Designing a nanobody against a DUF86 domain-containing protein

How can a few loops grip a helical surface that mixes acidic side chains, histidines, aromatic rings and aliphatic patches? Covering the nonpolar parts can pay, but any polar group buried along the way needs a partner. That is the problem posed by this site on a DUF86 domain-containing protein from Oceanospirillales.

The target sequence is: MTSTTILEATEKLDQFIHVLDDLYWESSQMEHKDILHNLARNLTDELIELHKVSIQDGHFKYEPISEQLRTISPQLAWLGDNLSMVARRTRTFSDAQPMVREIQMLIN

The starting binder, a nanobody of 114 residues, is: QVQLVETGGGLVQPGGSLRLSCTASGFDIRLYFMTWYRQAPGKQRELVAVIGRRGNGANYTDSVRGRFTISRDNTKNMVYLQMNSLKPEDTAVYYCNVDGSDSWGQGTQVTVSS

In silico complex, binder last:
Amino acid sequence: MTSTTILEATEKLDQFIHVLDDLYWESSQMEHKDILHNLARNLTDELIELHKVSIQDGHFKYEPISEQLRTISPQLAWLGDNLSMVARRTRTFSDAQPMVREIQMLIN
Amino acid sequence: QVQLVETGGGLVQPGGSLRLSCTASGFDIRLYFMTWYRQAPGKQRELVAVIGRRGNGANYTDSVRGRFTISRDNTKNMVYLQMNSLKPEDTAVYYCNVDGSDSWGQGTQVTVSS
Repeated sequence: MTSTTILEATEKLDQFIHVLDDLYWESSQMEHKDILHNLARNLTDELIELHKVSIQDGHFKYEPISEQLRTISPQLAWLGDNLSMVARRTRTFSDAQPMVREIQMLIN
Repeated sequence: QVQLVETGGGLVQPGGSLRLSCTASGFDIRLYFMTWYRQAPGKQRELVAVIGRRGNGANYTDSVRGRFTISRDNTKNMVYLQMNSLKPEDTAVYYCNVDGSDSWGQGTQVTVSS
């Protein structure tokens, strides 16, 4: 398994949160919006914790910090399984599809 | 300490314009959706507008769509509400908020009257 550094994880989380926001604005169903908002909020909390890490330590292996991060795995899996229904723009779908898997691996 | 300060309210004639500002301190607004709410006397506080973390999307309650524009300047930790074509029914105290938060400022009074 290739290990991800804290700096790399920070970049991946930031990028994915941006994609989750795009999905949020595109989705038309409130249930989907709630899932997307919850995912983005929990990943934002993790990003906040990562921003507290010293820049000198950014090359160390990333490990999830927030306990709540374990709670989002089912919603993230749901998003992966239902992305074609949630994403209304081809670009957003294409951006999101590989990132869902990547984030699942990152927080596991 | 989280603090939100709304400014820019005032008395304006129907059809006029106002620009509200919200200054946030104690947290970084770039990490959150930001909202404007309003509360008319004797009524429940109602959502007016919401804006995404990087300004990449916004939504509005139907009564203000096309007349109001929410925006943000994440480098200044500020949120704005441009209100055009104001009507008497827009009269209210306006509040900004972190999405879903219980932290409220004093608000800024907007009064639309001839």

All structures here are models, and all binding effects are computed from them rather than measured. Numbering runs sequentially along each chain and follows no antibody scheme. Every change is made in the binder, and each variant is compared with the parent sequence, meaning the best design so far.

Binder Y32 in CDR1 only grazes target I48, and G57 in CDR2 only grazes target W25. Can Y32V+G57S be regarded as beneficial for engaging the target? No, it is predicted to be strongly detrimental, and no reliable bound arrangement emerges. Such faint contacts hardly explain this. Either residue might support the shape of its loop, but the two effects cannot be separated.

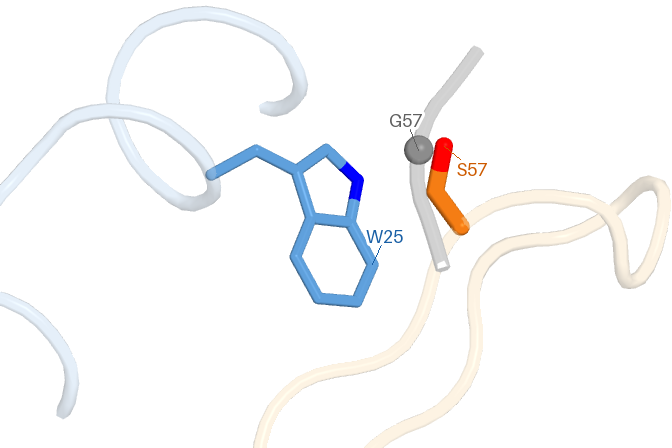
G57S beside target W25, with the old side chain in gray, the new one in orange and target residues in blue. Dashes in these pictures mark polar contacts in a single prediction; only those that persist from model to model count as bonds in the text.

Binder N56 in CDR2 hydrogen-bonds to target D22. Is N56T affinity-enhancing, affinity-reducing or neutral? It is predicted to be sharply affinity-reducing, leaving the binder's placement uncertain. Threonine is also polar, but it branches close to the backbone and may not reproduce asparagine's reach or loop geometry.

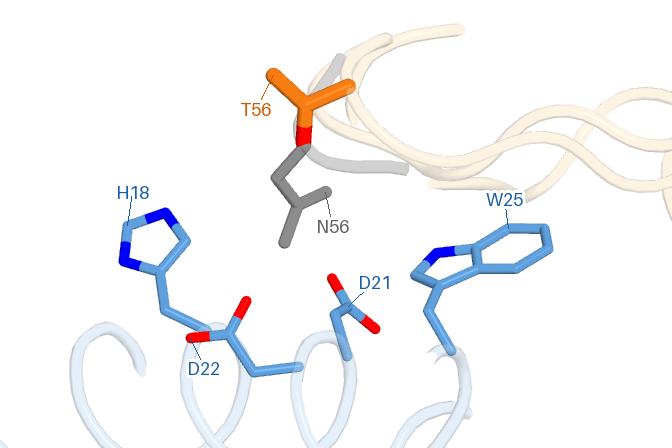
N56T with target H18, D21, D22 and W25.

Binder L31 in CDR1 rests against target I48. Should L31Y be avoided? No, it greatly boosts predicted binding and enters the parent sequence. Y31 keeps the I48 contact, extends over target T44 and H51, and hydrogen-bonds to H51. The likely advantage is that a broad ring covers more of the helix while its hydroxyl can reach a polar partner.

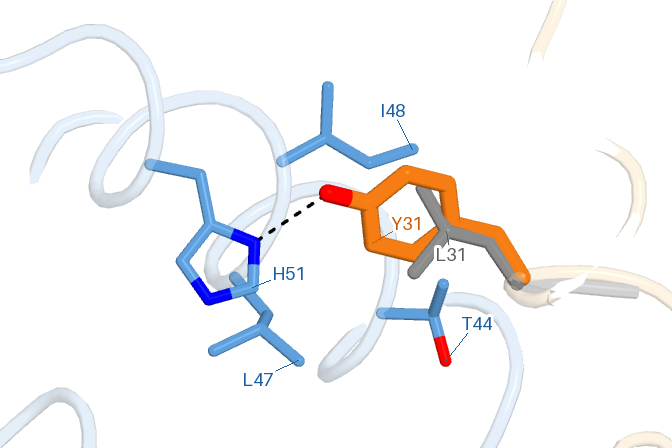
L31Y with target T44, L47, I48 and H51.

Binder A58 in CDR2 lies in faint contact with target W25. Is A58S beneficial? Yes, the prediction improves, and the change is carried forward alongside L31Y. S58 makes the same faint contact, so the interface offers no clear explanation. A small hydroxyl may simply suit the loop or the nearby solvent.

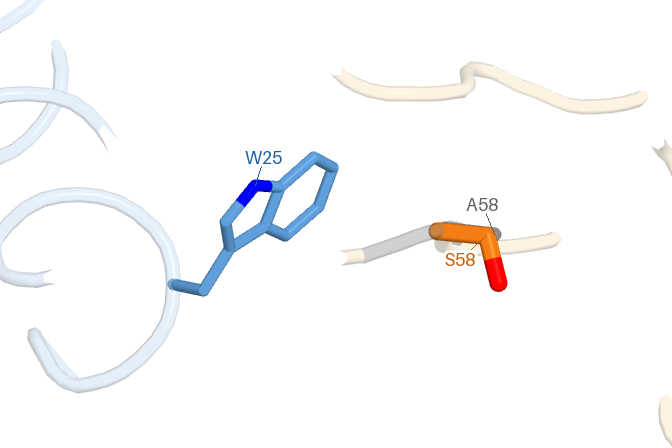
A58S beside target W25.

In the current parent sequence, binder D99 in CDR3 hydrogen-bonds to target H37 and forms a salt bridge with target R41. How should D99Y be classified? It is affinity-reducing in the model. Y99 lies against target Y24 and H37, hydrogen-bonds to Y24 and makes a backbone hydrogen bond with R41. These additions apparently fail to repay the loss of the carboxylate's interactions.

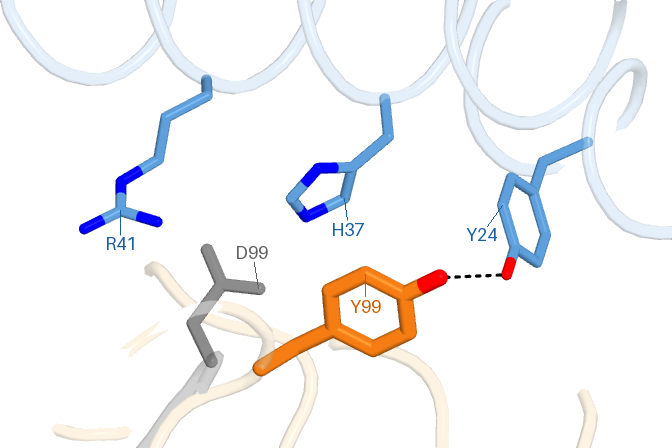
D99Y with target Y24, H37 and R41.

Should D99S, which replaces the same partner of target H37 and R41, be avoided? Yes, predicted binding drops steeply, and the complex cannot be modelled with confidence. Serine is short and uncharged. Since both a large and a small neutral residue fare worse, the negative charge probably matters here.

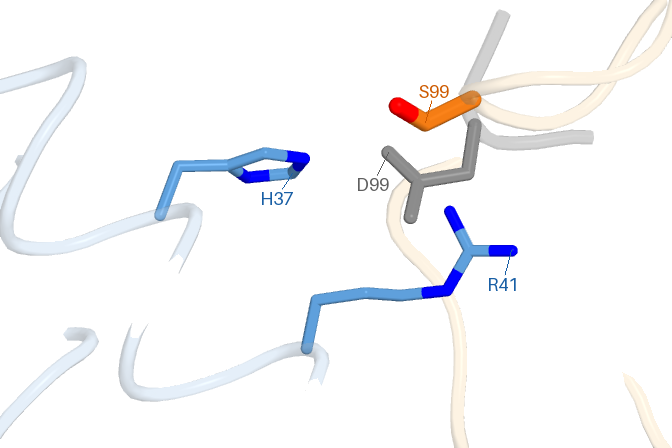
D99S laid onto the earlier design's pose, with target H37 and R41.

Binder Y32 brushes target R41 and I48, while N59 in CDR2 brushes target W25. Does Y32F+N59P benefit target engagement? No, it is computed to be highly detrimental. F32 settles against target T44 and binder V50 gains packing with W25, while P59 has no consistent target contact. Proline could distort CDR2, or the tyrosine hydroxyl could be missed, but neither change is isolated.

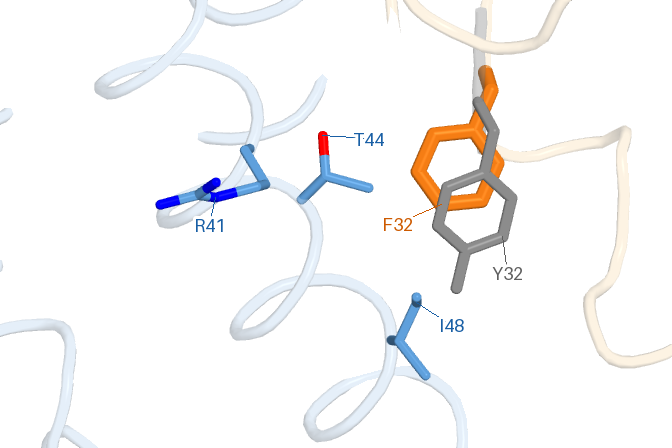
Y32F with target R41, T44 and I48.

In the model of this parent sequence, binder N56 makes only light contact with target D21, D22 and W25. Does N56Y enhance affinity, reduce it or leave it alone? It greatly reduces predicted affinity. Y56 merely skims W25, although binder Y31 picks up target L47. The contacts say little about a loss this large, but together with N56T it suggests that asparagine's compact amide suits this part of the loop.

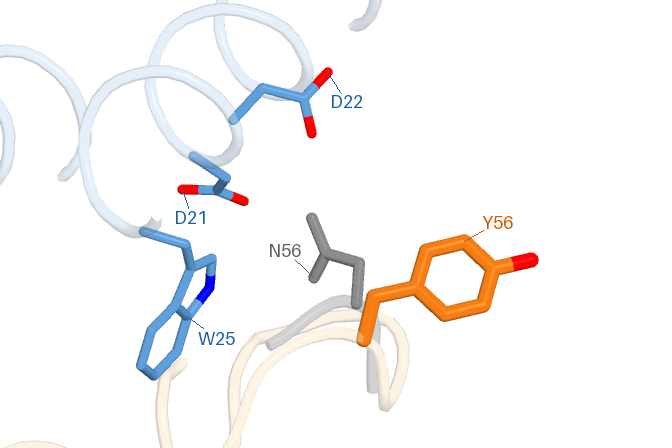
N56Y with target D21, D22 and W25.

Binder Y31 covers target T44, I48 and H51 and hydrogen-bonds to H51, while G57 sits at the edge of target W25. Should Y31L+G57V be avoided? Yes, predicted binding falls heavily, with no dependable model of the complex. Returning to leucine gives up an earlier gain. The starting design could still be placed with leucine there, so valine at 57 may add a penalty of its own.

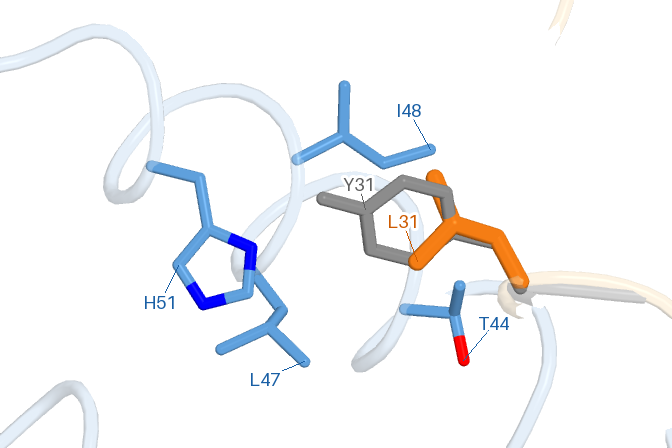
Y31L laid onto the earlier design's pose, with target T44, L47, I48 and H51.

Can Y31Q, which alters only that tyrosine against target T44, I48 and H51, be regarded as beneficial? No, it is predicted to be very detrimental, and the binder finds no convincing position. Glutamine can form hydrogen bonds, but it probably lacks the nonpolar surface needed against I48.

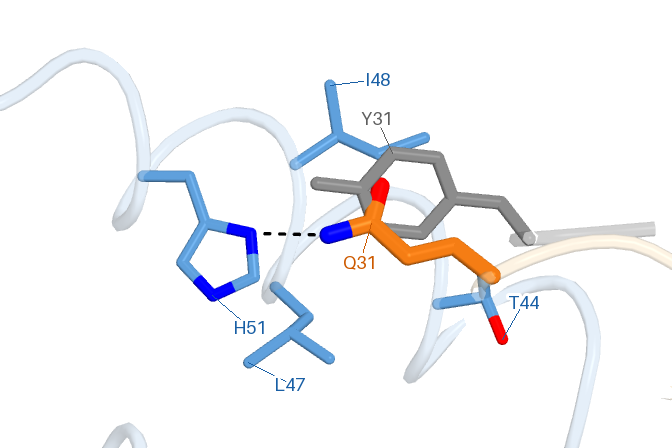
Y31Q with target T44, L47, I48 and H51.

Binder F33 in CDR1 presses against target D21, Y24 and W25. Is F33L enhancing, reducing or neutral for affinity? It is strongly reducing in the prediction. L33 only glances off target W25 and H37. Binder V50 gains packing with W25, but binder R53 loses its packing with D21. Hydrophobicity alone seems insufficient, and a flat ring probably fills the space beside the target's aromatics better.

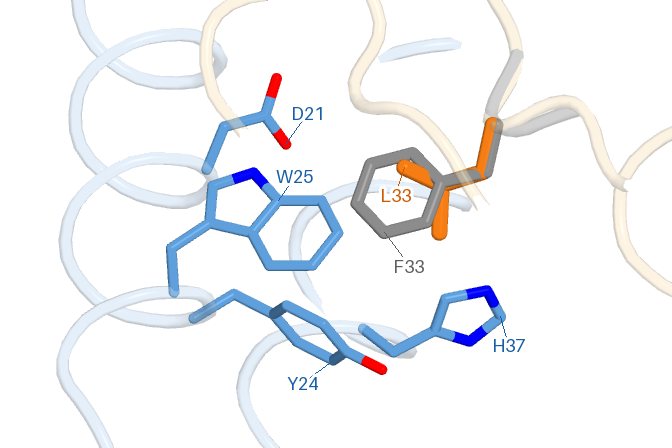
F33L with target D21, Y24, W25 and H37.

Binder R54 in CDR2 lies against target H18 and hydrogen-bonds to it, while D99 pairs with target H37 and R41. Should R54Y+D99E be avoided? No, it boosts predicted binding, and both changes join the parent sequence. Y54 spreads over target I17, H18 and D21 and hydrogen-bonds to both the side chain and backbone of target D14. E99 retains a negative charge but only brushes H37, without the salt bridge. The contacts point toward the tyrosine as the source of the gain, though neither change is tested alone.

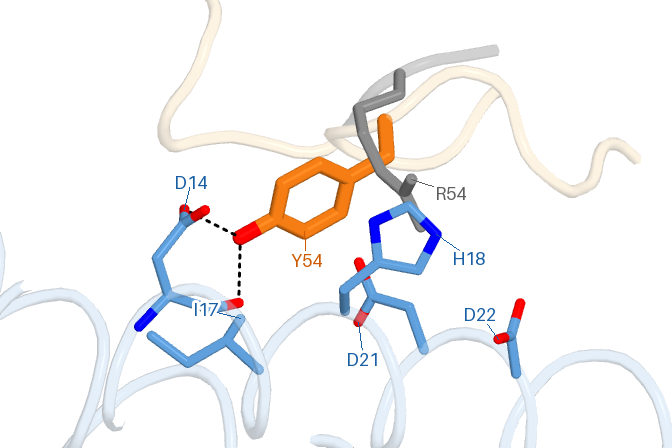
R54Y with target D14, I17, H18, D21 and D22.

In this new parent sequence, binder Y31 still spans target T44, I48 and H51, with its hydrogen bond to H51. Is Y31N beneficial? No, the computed result is much worse, and the bound orientation is unresolved. As with glutamine, a polar amide appears to be a poor substitute for the ring, and asparagine has even less reach.

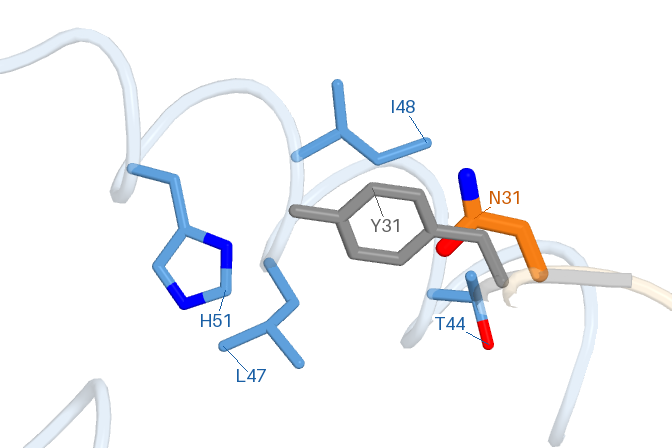
Y31N with target T44, L47, I48 and H51.

Binder R53 in CDR2 lies along target I17 and D21 and forms a salt bridge with D21. Its neighbor Y54 covers target I17, H18 and D21 and hydrogen-bonds to D14. How should R53Y+Y54L be classified? It is predicted to be severely affinity-reducing, with no trustworthy complex. The pair removes both the positive charge facing D21 and the hydroxyl near D14, and either loss could be responsible.

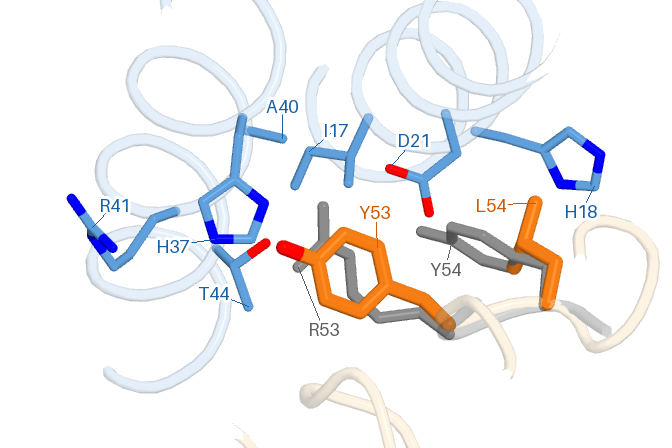
R53Y+Y54L laid onto the earlier design's pose, with target I17, H18, D21, H37, A40, R41 and T44.

Binder R30 in CDR1 hydrogen-bonds to target H51, and G52 in CDR2 just reaches target W25. Should R30K+G52N be avoided? Yes, modelled binding drops markedly, and no clear binding mode remains. Lysine keeps the charge but lacks arginine's hydrogen-bonding geometry, while asparagine may crowd a place that glycine leaves open. The variant does not distinguish these possibilities.

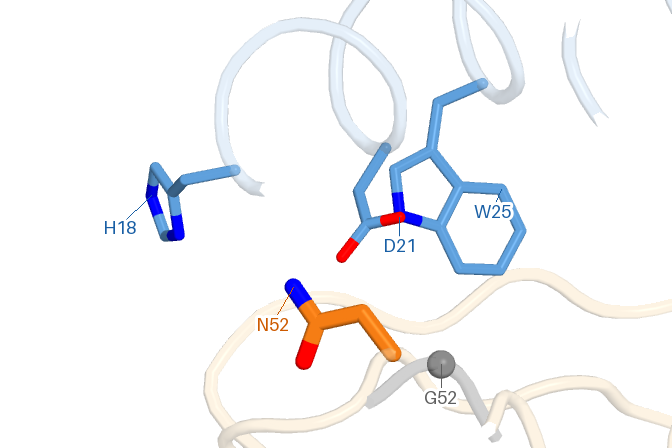
G52N with target H18, D21 and W25.

Binder V50 in CDR2 has marginal contact with target W25. Can V50P be regarded as beneficial? No, it is predicted to do considerable harm, and the binder cannot be placed reliably. The lost contact seems too slight to explain this. Proline lacks a backbone NH and may disrupt the strand leading into the loop.

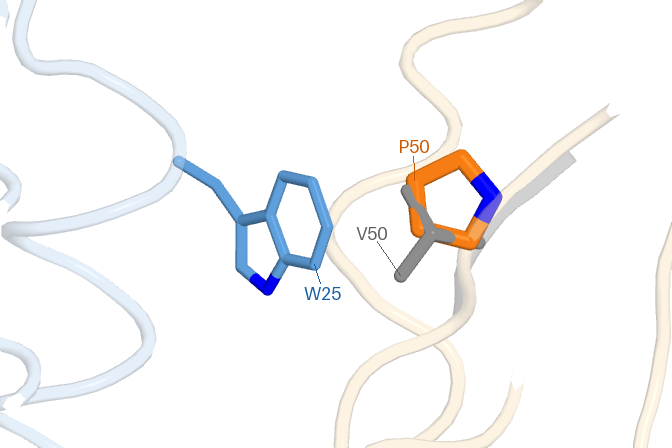
V50P laid onto the earlier design's pose, beside target W25.

Binder Y31 engages target T44, I48 and H51, while F33 now nestles among target D21, Y24, W25 and H37. Is Y31H+F33N affinity-enhancing, affinity-reducing or neutral? It is heavily affinity-reducing by computation, yielding no credible complex. Both large rings give way to smaller, more polar groups, which probably weakens packing at both patches. The share due to each is unknown.

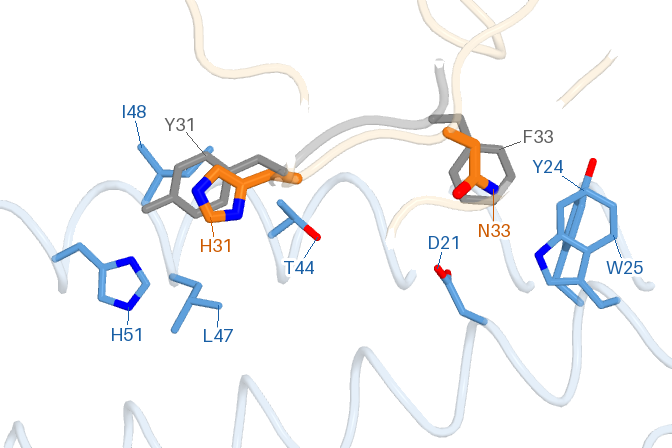
Y31H+F33N with target D21, Y24, W25, T44, L47, I48 and H51.

Binder G57 has only a passing contact with target W25. Should G57W be avoided? Yes, predicted binding declines sharply, and the binder's position becomes uncertain. This isolates a change at 57, where serine and valine also appeared in unfavorable pairs. The loop may need glycine's backbone freedom or have no room for a side chain.

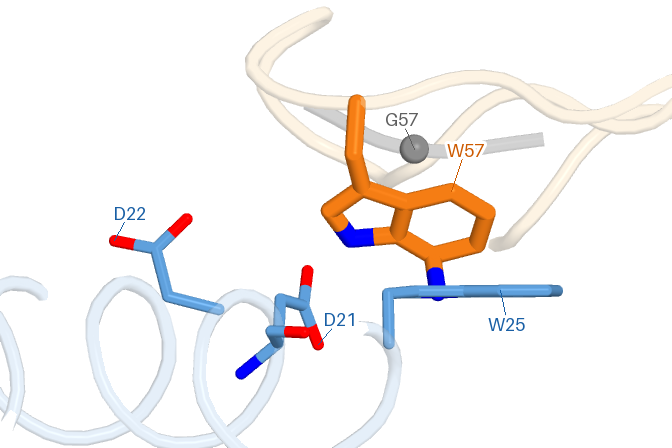
G57W with target D21, D22 and W25.

The best design overall carries L31Y+R54Y+A58S+D99E. It is predicted to bind far better than the starting nanobody, and its interface is modelled with confidence.

Its sequence is: QVQLVETGGGLVQPGGSLRLSCTASGFDIRYYFMTWYRQAPGKQRELVAVIGRYGNGSNYTDSVRGRFTISRDNTKNMVYLQMNSLKPEDTAVYYCNVEGSDSWGQGTQVTVSS

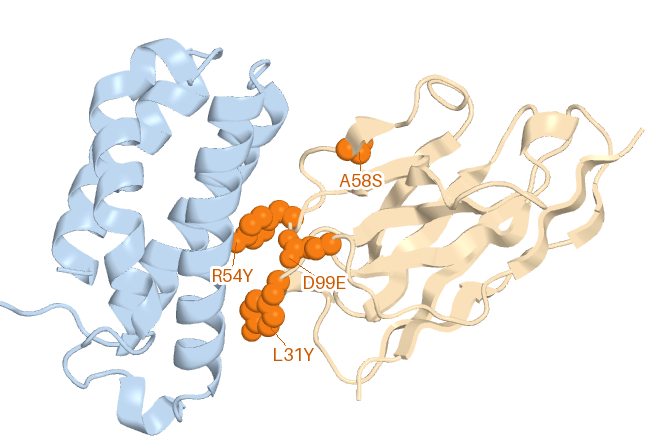
The whole final complex, with the target in pale blue, the binder in pale orange and the side chains that differ from the start as orange spheres.

What, then, does this target want from a binder? The predictions favor aromatic rings spread across its helices. Tyrosine at binder position 31 covers target T44, I48 and H51 and hydrogen-bonds to H51, while phenylalanine at 33 fits among target D21, Y24, W25 and H37. Tyrosine at 54 spans target I17, H18 and D21 and hydrogen-bonds to D14, although its benefit is seen only together with D99E. Polar contacts complete the modelled interface: binder R53 with target D21, binder N56 with target D22, and binder R30 with target H51.

The predictions also favor serine over alanine at binder position 58, an acidic residue at 99 and glycine at 57. They argue against smaller side chains at 31 or 33, threonine or tyrosine at 56, and proline at 50. Changes at 30, 32, 52, 53 and 59 fare poorly only as parts of pairs, so caution there rests on weaker evidence. A residue with little target contact should not be assumed free to change, since it may hold a binding loop in shape.